Fitting a nanobody to a phage head-tail connector protein

Much of this site on the phage gp6-like head-tail connector protein from Mycobacteriaceae is helical, with serines and threonines lying among acidic residues and a few greasy ones. The chemical problem is to cover the nonpolar parts without leaving polar groups buried and unpaired.

The target: MAAVTATQLGAYLNRTLNTTQADAVITMVTSLAESYTRGVGFTDHIPNSEIAAVVLGASARVISNARGLEFSEQYGPQSVAFHAAFGSWTVAEVFCLNRFRRRSA

The starting nanobody: DVQLVESGGGVVQPGGSLRLSCVASGYIYGILVWGWYRQAPGKEREKVAHIRIVGDTEYADSAKGRFTISRDESKNTVYLQMNSLRPEDTAAYYCRADSLRYGKAYWGQGTLVTVSS

This is the structural model for those sequences.
């Protein structure tokens, strides 16, 4: 299991990314996925490979929608802009994440 | 590197309230979880509360209903509002941040809370 990284995201998008922005986006998307599954599929906040693929794709989607995000140096305003760029999980993303949305132990 | 500085500790009577603050500085863009831990003399450090960057909170049983963790994103500050304090809440309270960039945990130096009659 390995965290999704800014390097992976840049490679996925075939783009040089602002590392601060990429780290912030990945962190938010990873945390949203962990909330959605209630921690199922995560170990110490690190997703399994299936959830990591969702996080990578969703992070790429957010970054691609982020042309209106101009707050690259401050985290606070970026959180509001993140939610605008993220919107909601896509149907495909929910379909995958629902496999890990089980009741507690 | 992330630096965490706690404040707001002190001496208070049973039933009183305190608000702890933890200000973060440095490279904060990978932090997933912020938390408060405490350690009473002769005891192991224990989780009190945490808040995930997306806002979800979790509390230890001993804190539920009395303590509230919150975060002011614009100030990079995490708070612990402690109400209805009891002598058994006496401890050093530590702020913790967990980083996505390899489960690295950062700790503050602690702030002392003493609840005495």

All structures here, and all verdicts on binding, are computed rather than measured. Numbering runs sequentially along each chain, with no antibody scheme. Each mutant is compared with the parent, the best design so far. Substitutions are always in the binder, and the residues they contact are the target's.

1. Q: V54 in CDR2 rests against target M28, S31 and L32. Does V54→L improve on the parent? A: Yes, predicted binding improves. Leucine gives up S31, keeps M28 and L32, and reaches S79 and F82, probably filling a mostly hydrophobic patch more fully. Binder R52 loses its hydrogen bond to S35, while binder E73 gains one to the S79 backbone. This mutant becomes the parent.

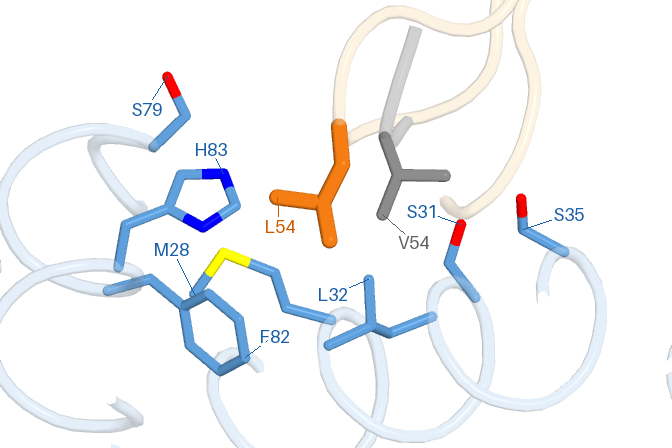
V54→L near target M28, L32, S79 and F82, with the old side chain gray, the new one orange and target residues blue. These views use one predicted model apiece and draw its polar contacts as dashes; the text goes by what most predictions agree on, which may be fewer bonds.

2. Q: L100 in CDR3 lies against T27, T30 and H45. Does L100→A tend to improve or spoil binding? A: It tends to spoil it in the model. Alanine only grazes A3, H45 and I46, and several CDR1 contacts go too. A methyl group is probably too small to cover this surface.

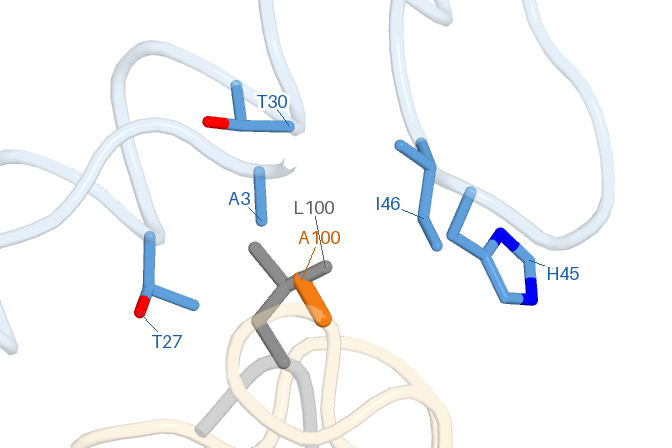
L100→A with target A3, T27, T30 and H45.

3. Q: Y29 in CDR1 touches T20, E73 and G76 and hydrogen-bonds to A24, T27 and E73. R52 in CDR2 hydrogen-bonds to S31 and leans on E34 and S35. Would you expect Y29→L with R52→Y to destabilise the complex? A: Yes, it is likely much destabilised, and no reliable binding arrangement emerges. A hydroxyl and a positive charge are removed together, so the blame cannot be divided.

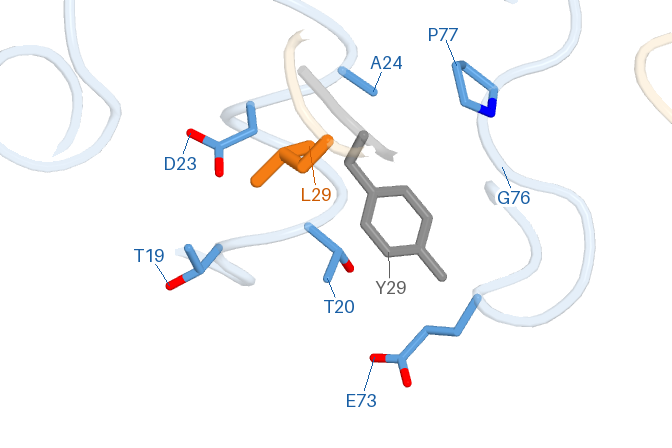
Y29→L overlaid on the parent's pose, near target T20, A24 and E73.

4. Q: R101 in CDR3 forms a salt bridge with D23. True or false: R101→S strengthens binding. A: False; predicted binding gets far weaker, and the nanobody cannot be placed with confidence. Serine is short and neutral, which presumably leaves D23 without its countercharge.

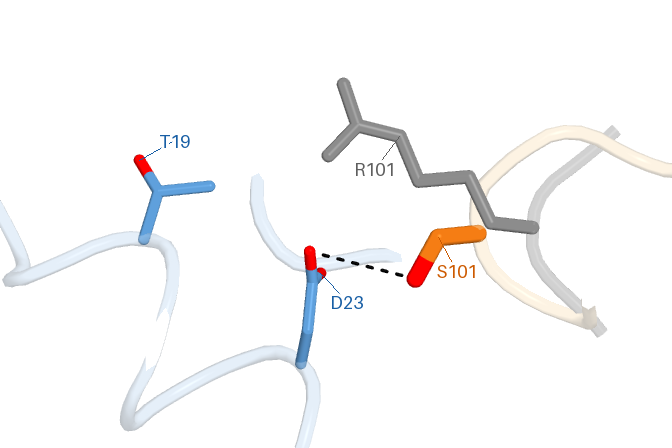
R101→S with target T19 and D23.

5. Q: L54 sits among target M28, L32, S79 and F82. Does the L54→K version bind better than the parent? A: No, predicted binding declines sharply, with no dependable docking. Lysine has the length, but burying its charge among largely nonpolar neighbours is probably costly.

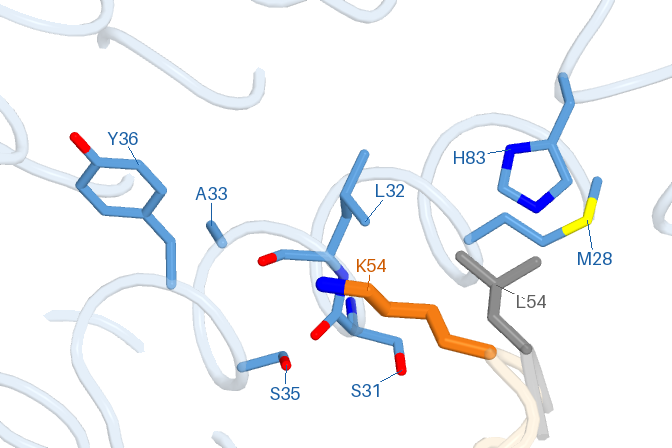
L54→K overlaid on the parent's pose, near target M28 and L32.

6. Q: Y27 in CDR1 lies against T20 and D23 and hydrogen-bonds to D23. Does Y27→N help or harm binding? A: It is predicted to harm it badly, leaving the complex ill defined. Asparagine can also donate hydrogen bonds, so the ring's reach and broad face seem to matter.

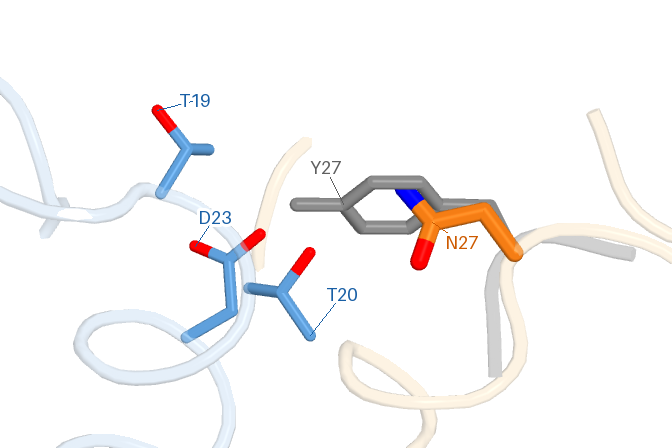
Y27→N with target T19, T20 and D23.

7. Q: D56 in CDR2 hydrogen-bonds to S35. Would you expect D56→R to destabilise the complex? A: Yes, it is likely much less stable, and the model settles on no convincing arrangement. A small acceptor becomes a bulky cation, which may suit S35 poorly or repel the binder's own R52.

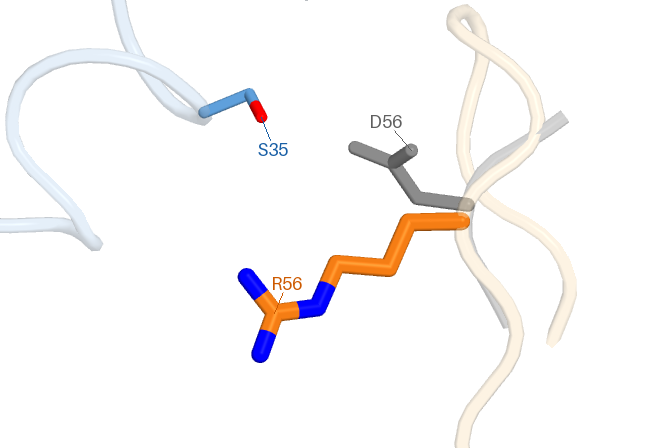
D56→R overlaid on the parent's pose, beside target S35.

8. Q: Y29 touches T20, E73 and G76, and its backbone hydrogen-bonds to A24 and T27. True or false: Y29→P strengthens binding. A: False; modelled binding is far weaker, with no trustworthy placement. Proline lacks both the aromatic ring and a backbone NH, so it probably disrupts side-chain and main-chain contacts at once.

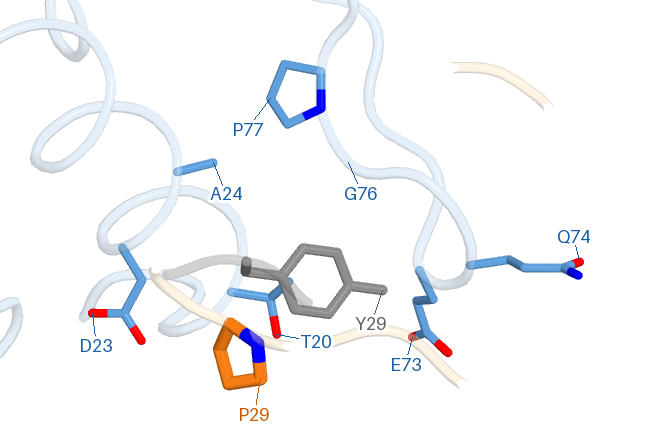
Y29→P with target T20, A24, E73 and G76.

9. Q: R52 hydrogen-bonds to S31 and lies along E34 and S35. Does R52→V improve on the parent? A: No, predicted binding falls steeply, and the binder's position becomes uncertain. Short, nonpolar valine probably has little to offer this polar stretch with its acidic E34.

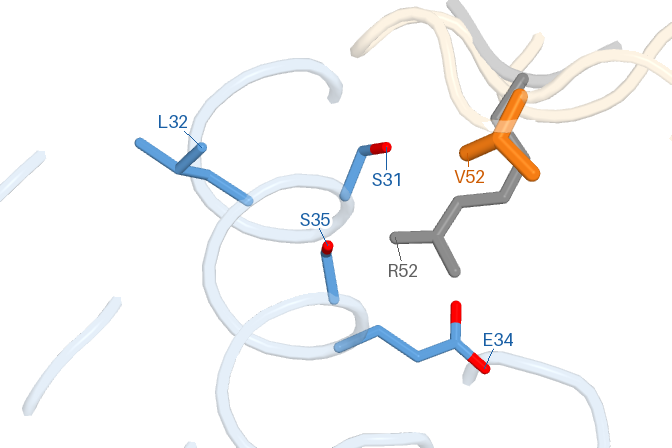
R52→V overlaid on the parent's pose, near target S31, E34 and S35.

10. Q: G30 in CDR1 just brushes T27. Does G30→T tend to improve or spoil binding? A: It is predicted to spoil it severely, and no credible complex forms. So slight a contact does not explain this. Threonine may not fit, or the loop may need a backbone shape that glycine allows.

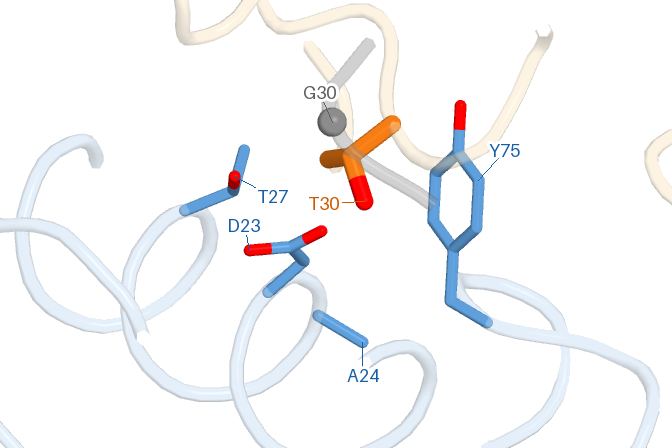
G30→T with target D23, A24 and T27.

11. Q: Y29 rests on T20, E73 and G76, and L100 on T27, T30 and H45. Would you expect Y29→M with L100→Y to destabilise the complex? A: Yes, it is likely destabilised. M29 keeps T20, G76 and a backbone bond to T27 but loses the hydrogen bonds to A24 and E73. Y100 trades leucine's partners for A3, I26 and a hydrogen bond to the V4 backbone, while binder Y27 and L32 lose some packing. The gains apparently fall short of the losses, though neither substitution is isolated.

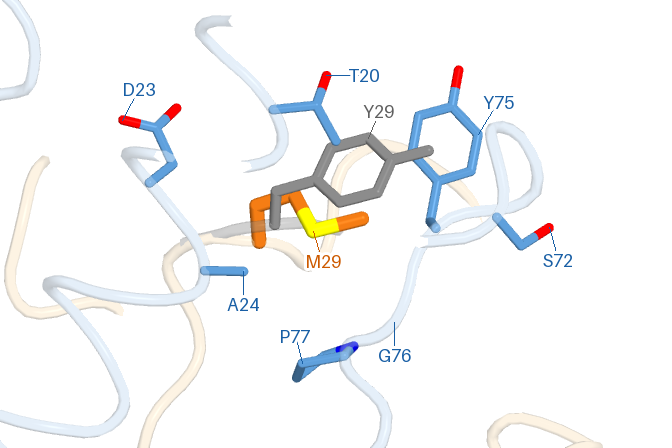
Y29→M with target T20, A24 and G76.

12. Q: Y29 bridges T20 and E73, while binder L32 in CDR1 contacts T27, T30, S31 and H45. True or false: Y29→L with L32→T strengthens binding. A: False; computed binding is much weaker, without a reliable docked structure. Losing the tyrosine, making position 32 more polar, or both could be responsible.

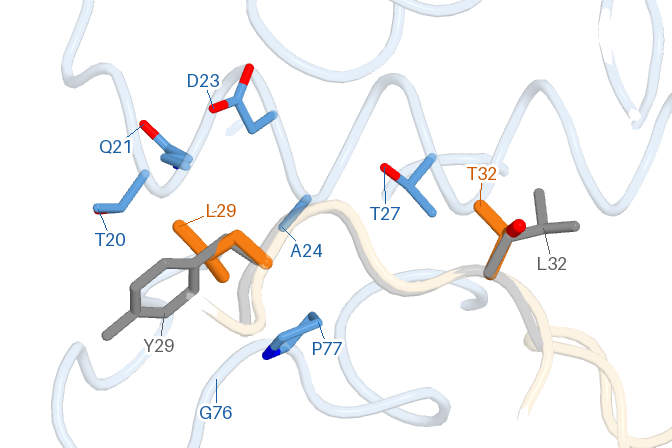
Y29→L and L32→T overlaid on the parent's pose, near target T20, A24 and T27.

13. Q: I28 in CDR1 makes glancing contact with Y75 and G76. Does I28→T improve on the parent? A: No, predicted binding is about on a par. Threonine makes no lasting target contact, and binder L100 slips off H45. Position 28 seems peripheral, and the parent keeps isoleucine.

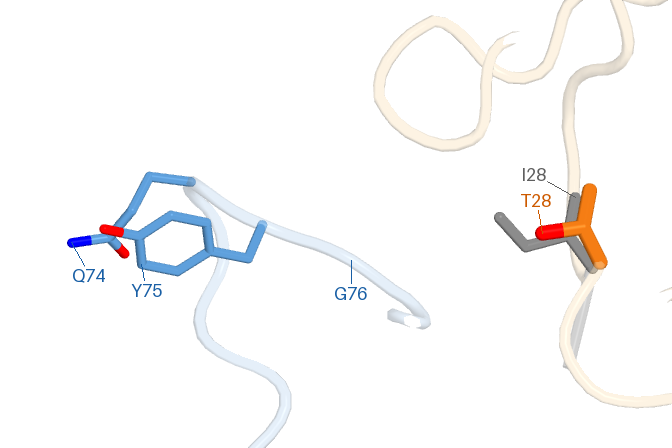
I28→T with target Q74, Y75 and G76.

14. Q: Binder L32 contacts T27, T30, S31 and H45, and D56 hydrogen-bonds to S35. Does L32→V with D56→E help or harm binding? A: The pair is predicted to help. Valine keeps all those contacts except T30, and glutamate keeps the bond to S35. Both preserve their chemistry while changing length, which may ease the fit, but the contacts do not explain the gain or show which earns it. Both pass into the new parent.

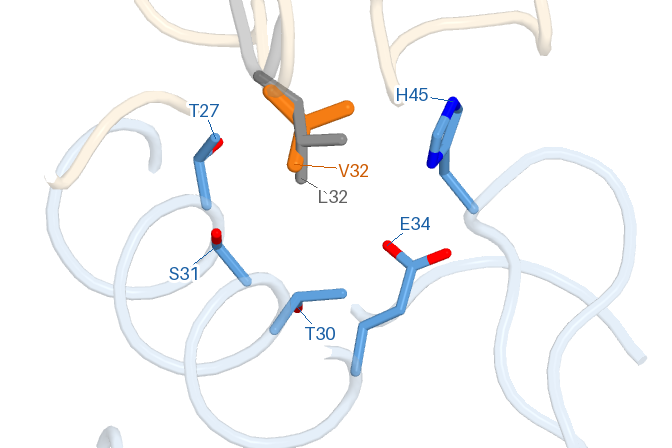
L32→V with target T27, T30, S31 and H45.

15. Q: In this parent, R52 lies against E34 and forms a salt bridge with it. Would you expect R52→H to destabilise the complex? A: Yes, it is likely greatly destabilised, with no clear binding mode. Histidine is shorter and mostly neutral, so it probably cannot sustain the ion pair.

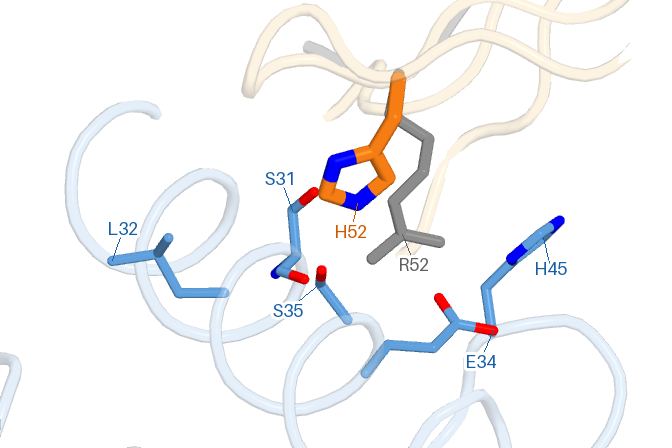
R52→H overlaid on the parent's pose, near target S31, E34 and S35.

16. Q: Again the starting point is R52, paired with E34. True or false: R52→K strengthens binding. A: False; predicted binding is essentially unchanged. Lysine keeps the salt bridge, although binder E73 loses contacts with P77 and Q78. Set beside valine and histidine, this suggests that a positive charge on a long arm is what counts. The parent retains arginine.

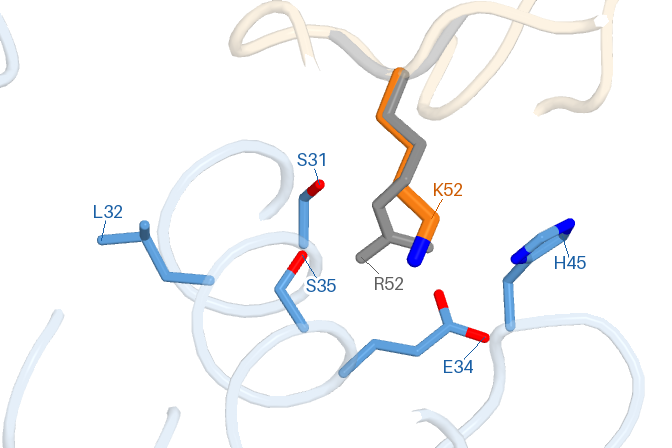
R52→K with target S31, E34 and S35.

17. Q: V33 in CDR1 touches H45, and R52 pairs with E34. Does V33→A with R52→P improve on the parent? A: No, predicted binding drops a long way, and the docking is unreliable. Losing the charge at 52 could be enough, given the earlier mutants, so the effect of V33→A remains unknown.

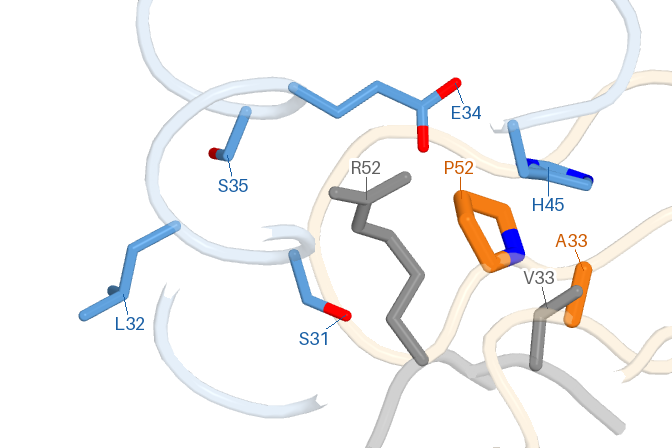
V33→A and R52→P with target S31, E34 and H45.

18. Q: Binder V32 nestles against T27, S31 and H45. Does V32→Q tend to improve or spoil binding? A: It tends to spoil it in the prediction. Glutamine keeps T27 and H45 but loses S31, and binder L100 leaves H45. A long polar side chain probably fits less well here than a compact nonpolar one.

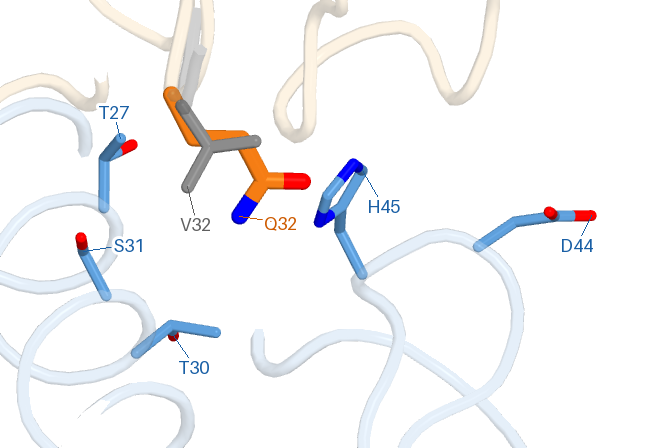
V32→Q with target T27, S31 and H45.

19. Q: G103 in CDR3 has no lasting contact with the target. Would you expect G103→E to destabilise the complex? A: No, the complex is likely stabilised. Glutamate hydrogen-bonds to the A3 backbone and rests on I46, apparently adding a foothold at the edge of the site. The substitution is kept.

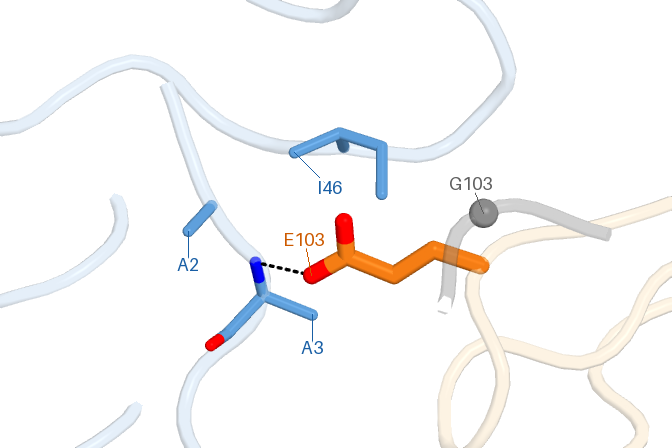
G103→E with target A2, A3 and I46.

The best design overall carries V54→L, L32→V, D56→E and G103→E. Its predicted binding is far better than the starting nanobody's, and its interface is modelled with confidence.

Its sequence: DVQLVESGGGVVQPGGSLRLSCVASGYIYGIVVWGWYRQAPGKEREKVAHIRILGETEYADSAKGRFTISRDESKNTVYLQMNSLRPEDTAAYYCRADSLRYEKAYWGQGTLVTVSS

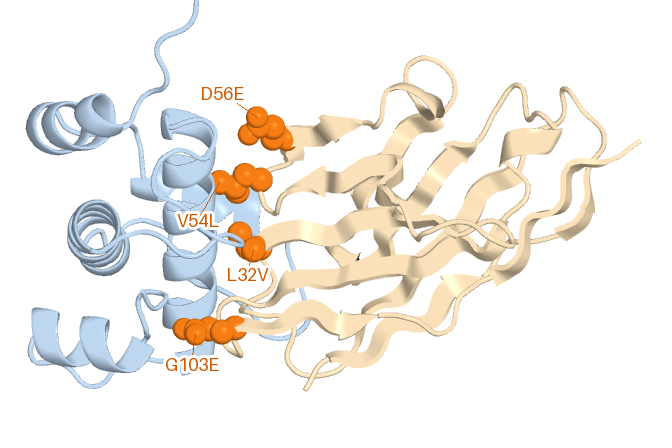
The final complex, with the target pale blue, the binder pale orange and side chains that differ from the start as orange spheres.

So what does this target want? The predictions favor a long positive side chain facing each of two target acids: arginine at binder position 101 for D23, and arginine or lysine at 52 for E34. Between them, they favor nonpolar packing, with leucine at 54 against target M28, L32 and F82, and leucine at 100 and valine at 32 around T27 and H45. In CDR1 they favor tyrosines at 27 and 29, which both pack and hydrogen-bond, and glycine at 30. An acid suits 56, opposite S35, and glutamate at 103 reaches the backbone of A3. Position 28 looks more forgiving.

The predictions argue against removing either positive charge, putting a cation at 54 or 56, shrinking L100, placing a long polar side chain at 32, or replacing those two tyrosines or G30. Whether any of these designs really binds remains to be tested.